# Mutating a minibinder against MraZ

The target was the transcriptional regulator MraZ from the Terrabacteria group.

Target sequence: MFLGEFQHTVDDKNRLILPAKFRESFADGLIITKGFENCLFVFSKAEWPGIEEKITSLQLLKKDARKLSRFFFGGASEEVPDKNGRIVVPAHLRDFADLKKDVVVVGVSNRLEIWSKSNWKKYVVEAEKSYEDTAEELADIGL

Starting binder: SEERRRRRRLARRLQRKLFSYIFGPDARMTEEDAREFLEALVEVFGGDEDTALDRFLEWMQRRN

Structure prediction before any mutation:
Amino acid sequence: MFLGEFQHTVDDKNRLILPAKFRESFADGLIITKGFENCLFVFSKAEWPGIEEKITSLQLLKKDARKLSRFFFGGASEEVPDKNGRIVVPAHLRDFADLKKDVVVVGVSNRLEIWSKSNWKKYVVEAEKSYEDTAEELADIGL
Amino acid sequence: SEERRRRRRLARRLQRKLFSYIFGPDARMTEEDAREFLEALVEVFGGDEDTALDRFLEWMQRRN
């Protein structure tokens, strides 16, 4: 289980150091893919087969399972951290997440998330507003 | 416009729902969930189910 929020940087060779806490879990490789809200998701090789199965089993979305597989697998990249725990973030994923020098790495249960610092700030502010709106709605109906 | 803002919010909800089924540790999409998801895609993106899904996938890639 991954927990915590860590501030890191992307170096001039487009490498990101993984938080020391997580390096053992990813030492034999990892998968980076597109996340929601223009972040990146990172899965260990132990976790990835379960994700793969869910994507391929979405045949309940009819004949479009191949399109979904292409979207998620075609955008994914397998990386192996170096001995210092750095990974290269491919250009198409850096562009998707608008990664600059400053990033935030977040542990979220079964994955890590990589955010640009600016997108993380916007996400946190938006989440706080959504919570306040919900609290007001509950107060209006007497809960 | 207010309608455009509403559609954007709905599209984001659909993205979060799909991602929770795929990337969530315990979530699994039932046949009923899939049917509801496709119906919502058509409501938000228009066309038939295939067209709506294409538009949704393109929408998710706009932030290159």

Nothing here was measured; all structures and effects on binding came from computational prediction.

## Design 1: I22F/D54K

I22F/D54K was predicted to weaken binding relative to the starting binder, which remained the reference. In binder helix 1, F22 kept isoleucine's contacts with target I55 and F72 but exchanged L58 for K54. In helix 3, binder D54 had formed a salt bridge with target K67, whereas lysine, sharing that residue's positive charge, found no lasting partner. Either the bulkier ring or the charge reversal could have been responsible.

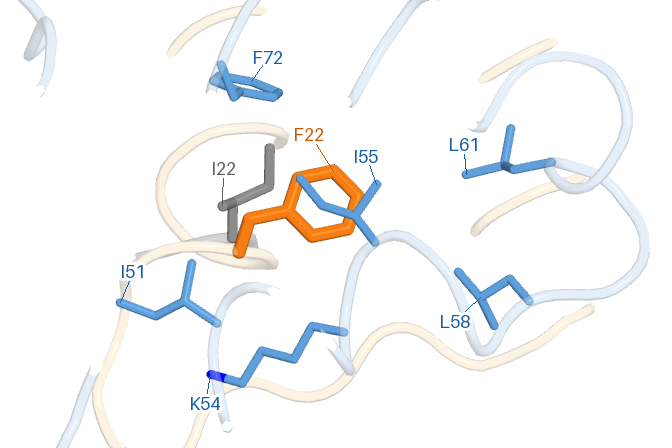
I22F, with the old side chain in gray, the new one in orange, and target residues including I55, L58 and F72 in blue. Dashes in these pictures mark polar contacts in a single prediction; the text counts only contacts that most of the models share.

## Design 2: E31V/L53H

Predicted binding weakened with E31V/L53H, and the pair was dropped. Binder position 31, in helix 2, only grazed target L60 either way. L53 in binder helix 3 had rested against target D64, while histidine merely brushed D64 and L68. Looser packing by the more polar ring seemed the likelier cause.

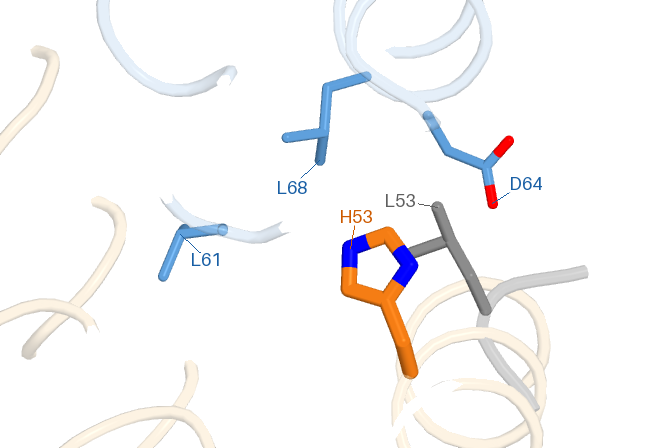
L53H beside target L61, D64 and L68.

## Design 3: E31V/D50S

E31V/D50S left predicted binding about the same and was not kept. In binder helix 3, serine removed a negative charge near target D64 and hydrogen-bonded to target K67, without evident benefit. Binder V31 made no persistent contact. Its presence in this neutral pair pointed further toward L53H as the liability in design 2.

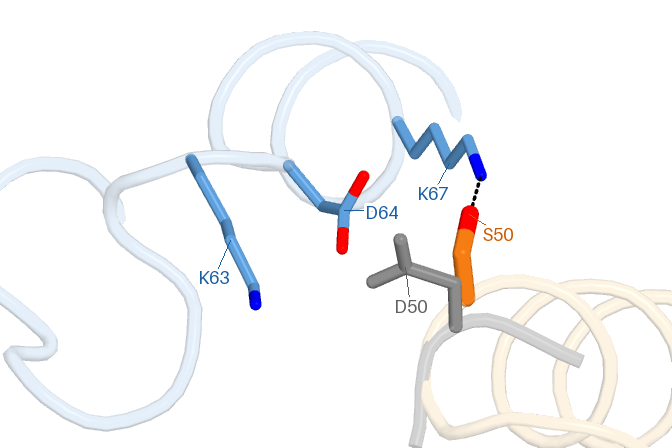
D50S near target K63, D64 and K67.

## Design 4: M29F/E49W/Q61I

No clear change in binding was predicted for M29F/E49W/Q61I, so the reference stood. Binder loop residue M29 had touched target L58 and L61; phenylalanine retained only L58. In binder helix 3, W49 newly reached target L60, and I61 lay against target F71 as glutamine had. Binder Y21 gained hydrogen bonds and packing with target K54, but binder R16 lost its salt bridge to target E37, and binder I22 left target L58. Gains and losses may have cancelled.

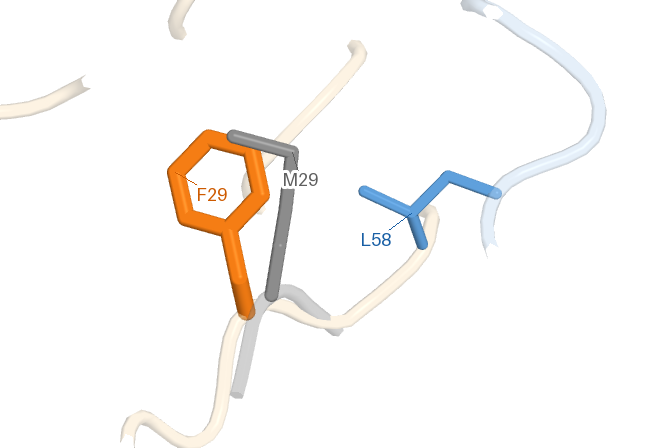
M29F next to target L58, with the old binder superimposed on the new pose.

## Design 5: A27M/R63P

The loop mutations A27M/R63P had little effect on predicted binding and were set aside. M27 lost alanine's marginal contact with target K54. Proline removed a positive charge near target K122 and skimmed N38, D95 and F96, while binder R62 and N64 picked up contacts with target N38. As in design 3, relieving a like-charge pairing brought no net gain.

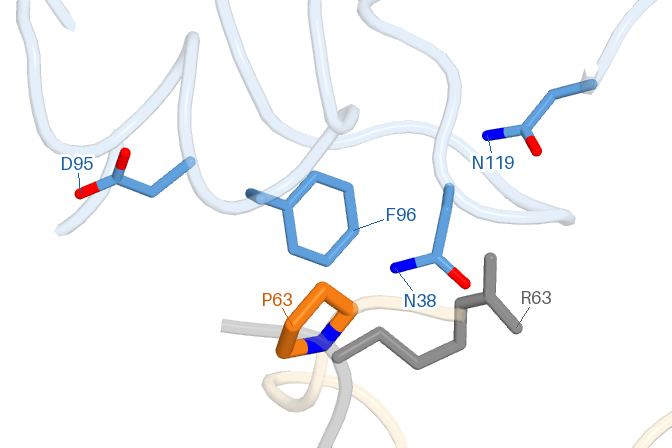
R63P among target N38, D95, F96 and N119.

## Design 6: P25A/L53F/N64T

With P25A/L53F/N64T, modelled binding stayed roughly level, and the reference was unchanged. Binder loop position 25 traded packing against target N110 for a backbone hydrogen bond to target K54. Binder F53 reached target K67 and L68 as well as D64, and terminal T64 made only glancing contacts. Position 53 apparently had room for a larger hydrophobic side chain.

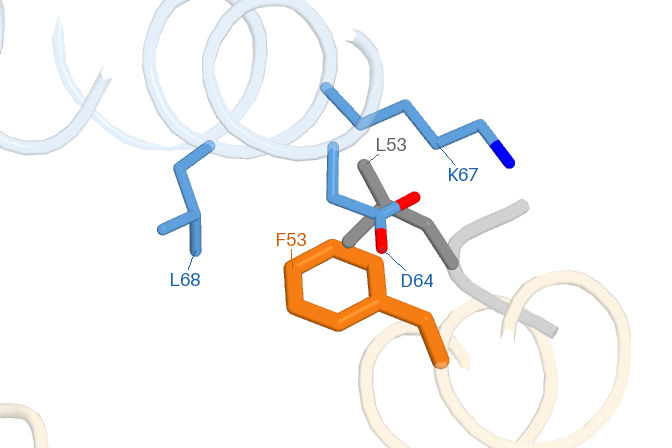
L53F with target D64, K67 and L68.

## Design 7: I22W/F23Q

I22W/F23Q, at the end of binder helix 1, was predicted to weaken binding severely and was rejected. I22 had contacted target I55, L58 and F72, and binder F23 had nestled among target F41, F43, I51 and F72. The mutant could not be placed reliably, so its contacts were unknown. Enlarging one side chain while making its aromatic neighbour polar plausibly spoiled the fit to this hydrophobic patch.

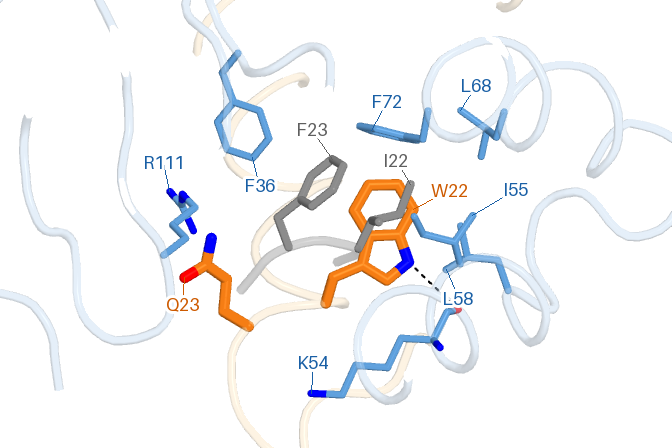
I22W/F23Q with target residues including F36, I55, L58 and F72.

## Design 8: F23Y/R63P

F23Y/R63P was predicted to strengthen binding and became the reference. Binder Y23 preserved phenylalanine's hydrophobic contacts and backbone hydrogen bond to target N110, and also reached target T33. Binder P63 again removed the charge near target K122. Binder F19 gained target F71 and binder I22 gained target K54, while binder M29 lost target L58. Since R63P had belonged to a neutral pair, the slightly longer aromatic was the likelier contributor, though it was never tested alone.

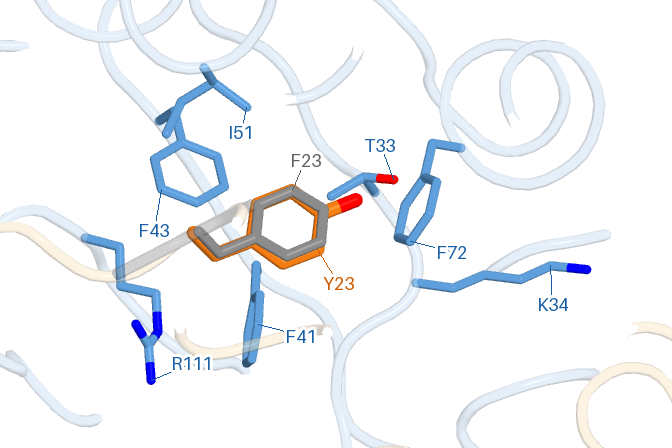
F23Y surrounded by target T33, F41, F43, I51 and F72.

## Design 9: R9N/Y23W

Against the new reference, R9N/Y23W weakened predicted binding and was discarded. In binder helix 1, neutral N9 lost arginine's salt bridge to target E137. Binder W23 still met the hydrophobic patch, but lost target T33 and the backbone hydrogen bond to N110. The missing charge, an oversized ring or both may have mattered.

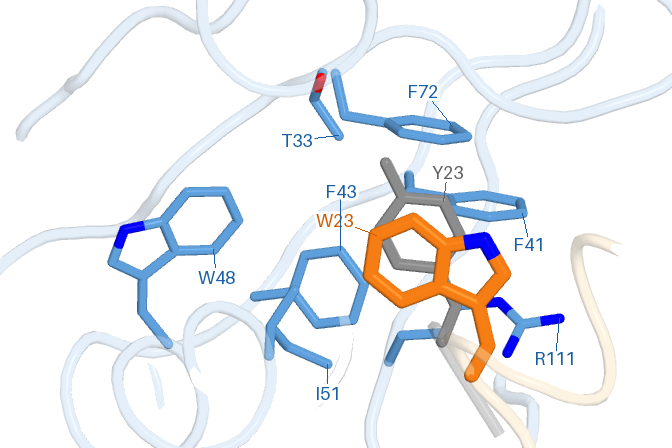
Y23W amid target T33, F41, F43, I51 and F72.

## Design 10: G24D/M60A

Binding was predicted to strengthen with G24D/M60A, and both mutations were carried forward. In the loop after binder helix 1, D24 kept glycine's backbone hydrogen bond to target K54 and added a salt bridge to target R111. In helix 3, the smaller A60 still touched target F71. Binder R12 gained packing with target E37, and binder Y21 a backbone hydrogen bond to target K54. The new charge pair offered a plausible explanation, but could not be separated from M60A.

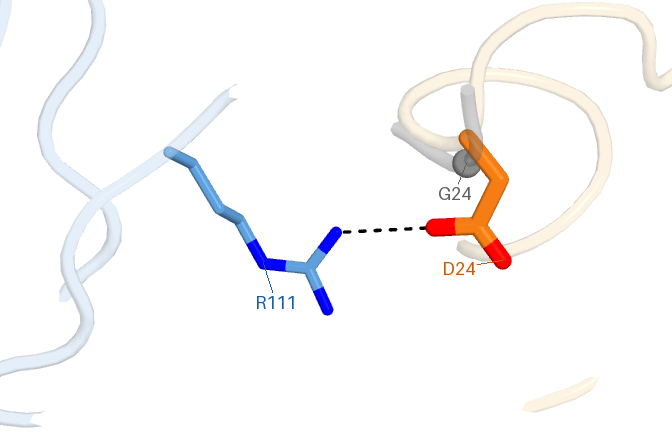
G24D alongside target R111.

## Design 11: I22V/E39R/Q61D

I22V/E39R/Q61D strengthened modelled binding and took over as the reference. Binder V22 held onto target I55 and F72 and the backbone hydrogen bond to K54, although it no longer packed against K54 or L58. Position 39, in binder helix 2, had no stable target partner before or after. Binder D61 replaced a backbone hydrogen bond to target K34 with a salt bridge and stayed against target F71. The backbones of binder N64 and target F96 also formed a hydrogen bond. Complementing the lysine may have helped, though no mutation was isolated.

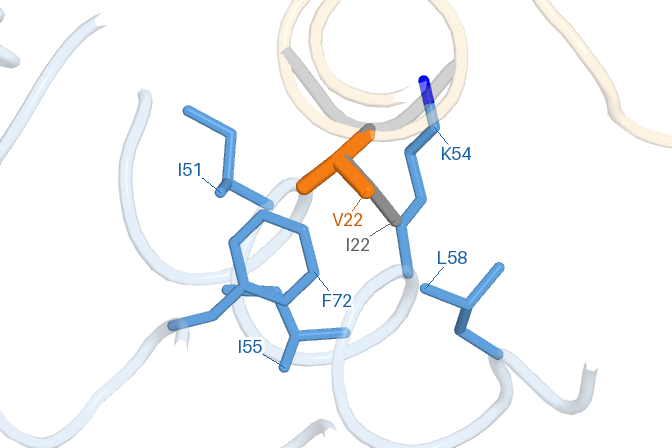
I22V facing target K54, I55, L58 and F72.

## Design 12: R9K/R12E

The helix 1 pair R9K/R12E was predicted to weaken binding and was not adopted. At binder position 9, the salt bridge moved from target E137 to D133. Binder R12 had bridged target E37 and E126; glutamate lost both bridges and put a negative charge beside E37. Reversing the charge against this acidic surface was the more probable cost.

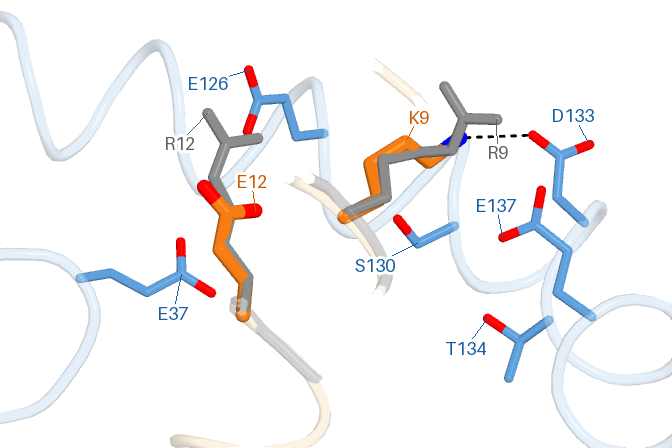
R9K/R12E opposite target E37, E126, D133 and E137.

## Design 13: R6K/P63T

R6K/P63T sharply weakened predicted binding, leaving the reference in place. In binder helix 1, K6 still lay against target E137 but lacked arginine's salt bridge. Binder T63 grazed only target N38, where proline had also skimmed D95 and F96. Target E37 lost its packing with binder R12 and its backbone hydrogen bond from binder Q15. Lysine's shorter reach may have contributed, but these changes did not clearly explain so large an effect.

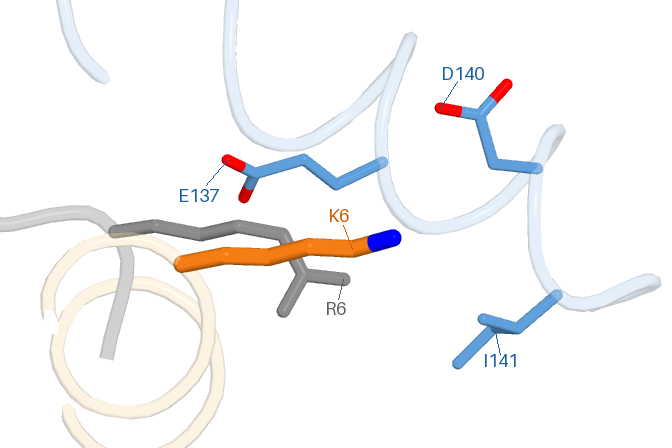
R6K near target E137, D140 and I141.

## Design 14: F19Y/A60M/N64H

Weaker binding was predicted for F19Y/A60M/N64H, so none of the three was retained. In binder helix 1, Y19 kept target G35, F36, F41, F71 and F72 and added a hydrogen bond to the K34 backbone. Binder M60 touched target F71, as alanine had. Binder N64 had packed against target N38 and D98 and hydrogen-bonded to F96 and N119; histidine made only a backbone hydrogen bond to N38. Losing that terminal network may have outweighed tyrosine's new bond.

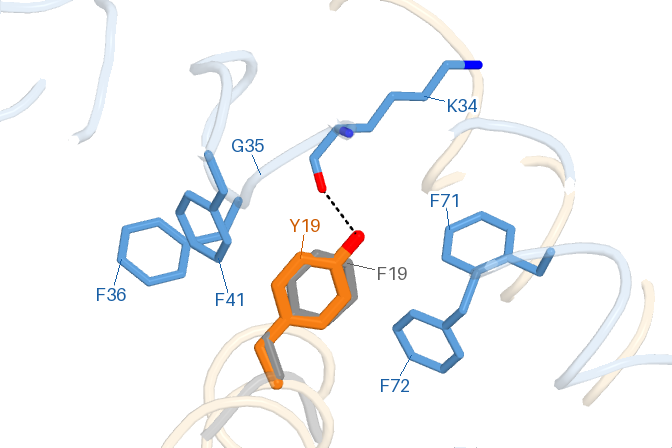
F19Y among target K34, F36, F41, F71 and F72.

## Design 15: V22F/P63R

V22F/P63R was expected to weaken binding greatly and was dropped. Binder F22 packed against target K54, I55 and F72 but lost the backbone hydrogen bond to K54. Binder R63 settled against target D95 and D98. Although binder Y21 gained contacts, the salt bridge from binder R9 to target E137 disappeared. Together with designs 1 and 7, this suggested that position 22 accommodated aromatics poorly, though each case included another mutation.

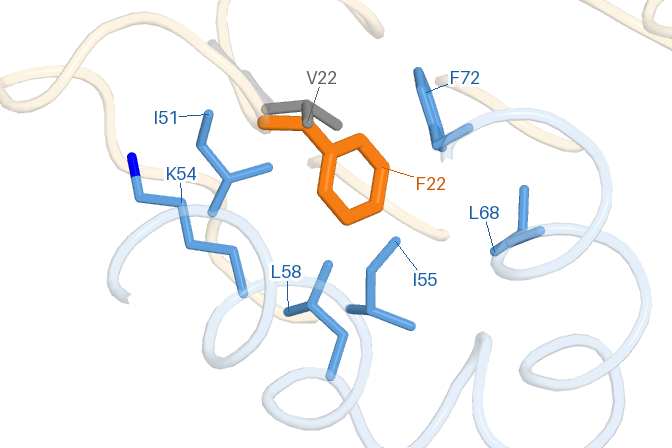
V22F beside target K54, I55, L58 and F72.

## Design 16: Y23N/D50V

Predicted binding became far weaker with Y23N/D50V, and the reference held. Binder N23 touched target F41 and R111 and kept its backbone bond to N110, but lost T33, F43, I51 and F72. Binder V50 gave up the salt bridge to target K67 that aspartate made in the reference. The binder shifted on the target, and its D24 lost the bridge to target R111. As in design 7, a smaller polar side chain seemed unable to replace the ring.

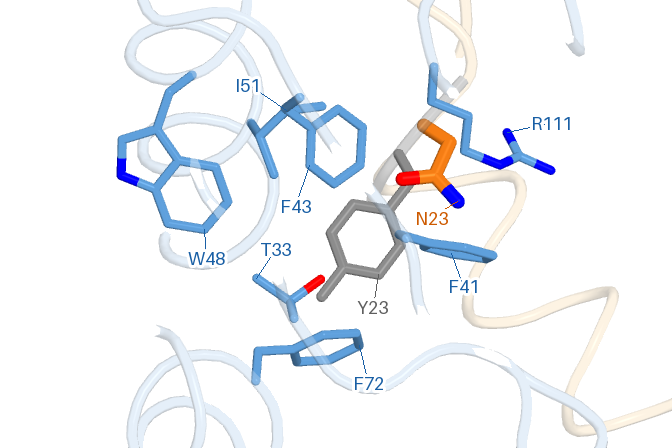
Y23N with target F41, F43, I51, F72 and R111.

## Design 17: D24E/E43D

D24E/E43D was predicted to weaken binding and was not carried forward. Binder E24 preserved both the backbone bond to target K54 and the salt bridge to R111. In binder helix 2, the shorter D43 lost contact with target I141. Nearby packing also rearranged, with binder F37 and L38 leaving target L60. Since both charges were conserved, side-chain length presumably mattered at one or both sites.

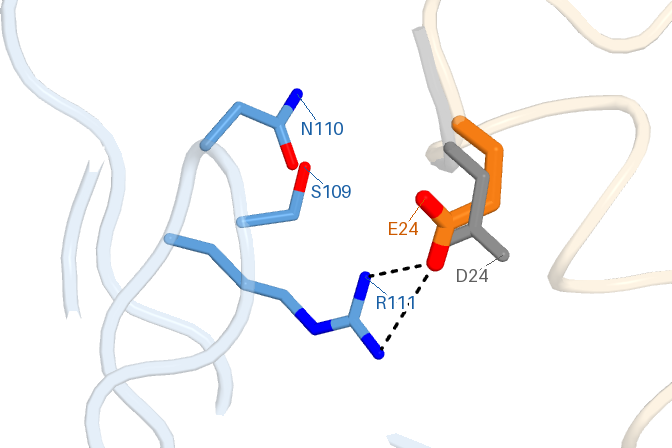
D24E next to target S109, N110 and R111.

## Combined mutations: I22V/F23Y/G24D/E39R/M60A/Q61D/R63P

Design 11 was the best overall. It was predicted to bind far more strongly than the starting binder, with a confidently modelled interface.

Final binder: SEERRRRRRLARRLQRKLFSYVYDPDARMTEEDAREFLRALVEVFGGDEDTALDRFLEWADRPN

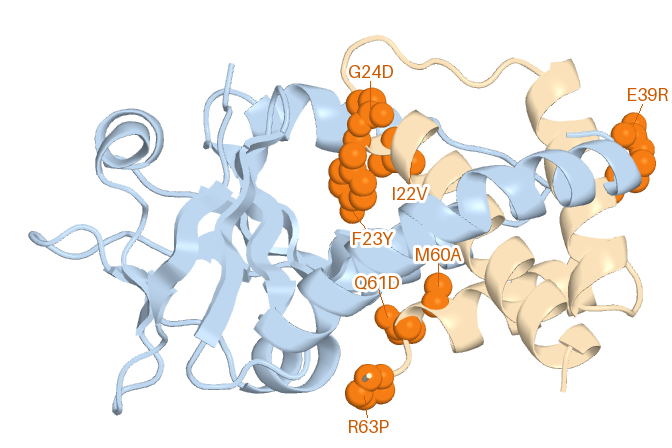
The final complex, with the target in pale blue, the binder in pale orange and side chains that differ from the start as orange spheres.

## What the predictions favored against MraZ

The predictions favored a hydrophobic centre on binder helix 1: F19 against target F36, F41, F71 and F72, a compact aliphatic such as V22 against target I55 and F72, and a single aromatic ring at 23, probably best as tyrosine, among target T33, F41, F43, I51 and F72. Binder L57 and A60 extended this packing over target F71.

Around that centre, they favored complementary charges. Binder arginines 6, 9, 12 and 16 faced the acidic target residues E137, E126 and E37. Binder D24 paired with target R111, binder D50 and D54 with target K67, and binder D61 with target K34. Binder N64 supplied terminal hydrogen bonds.

Predicted binding suffered in designs with aromatics at binder position 22, amides or tryptophan at 23, replacements for arginines 6, 9 or 12, lysine at 54, or histidine at 53 or 64. Even swaps that conserved charge could be costly. Because mutations always came in groups, these preferences for individual positions remained inferences.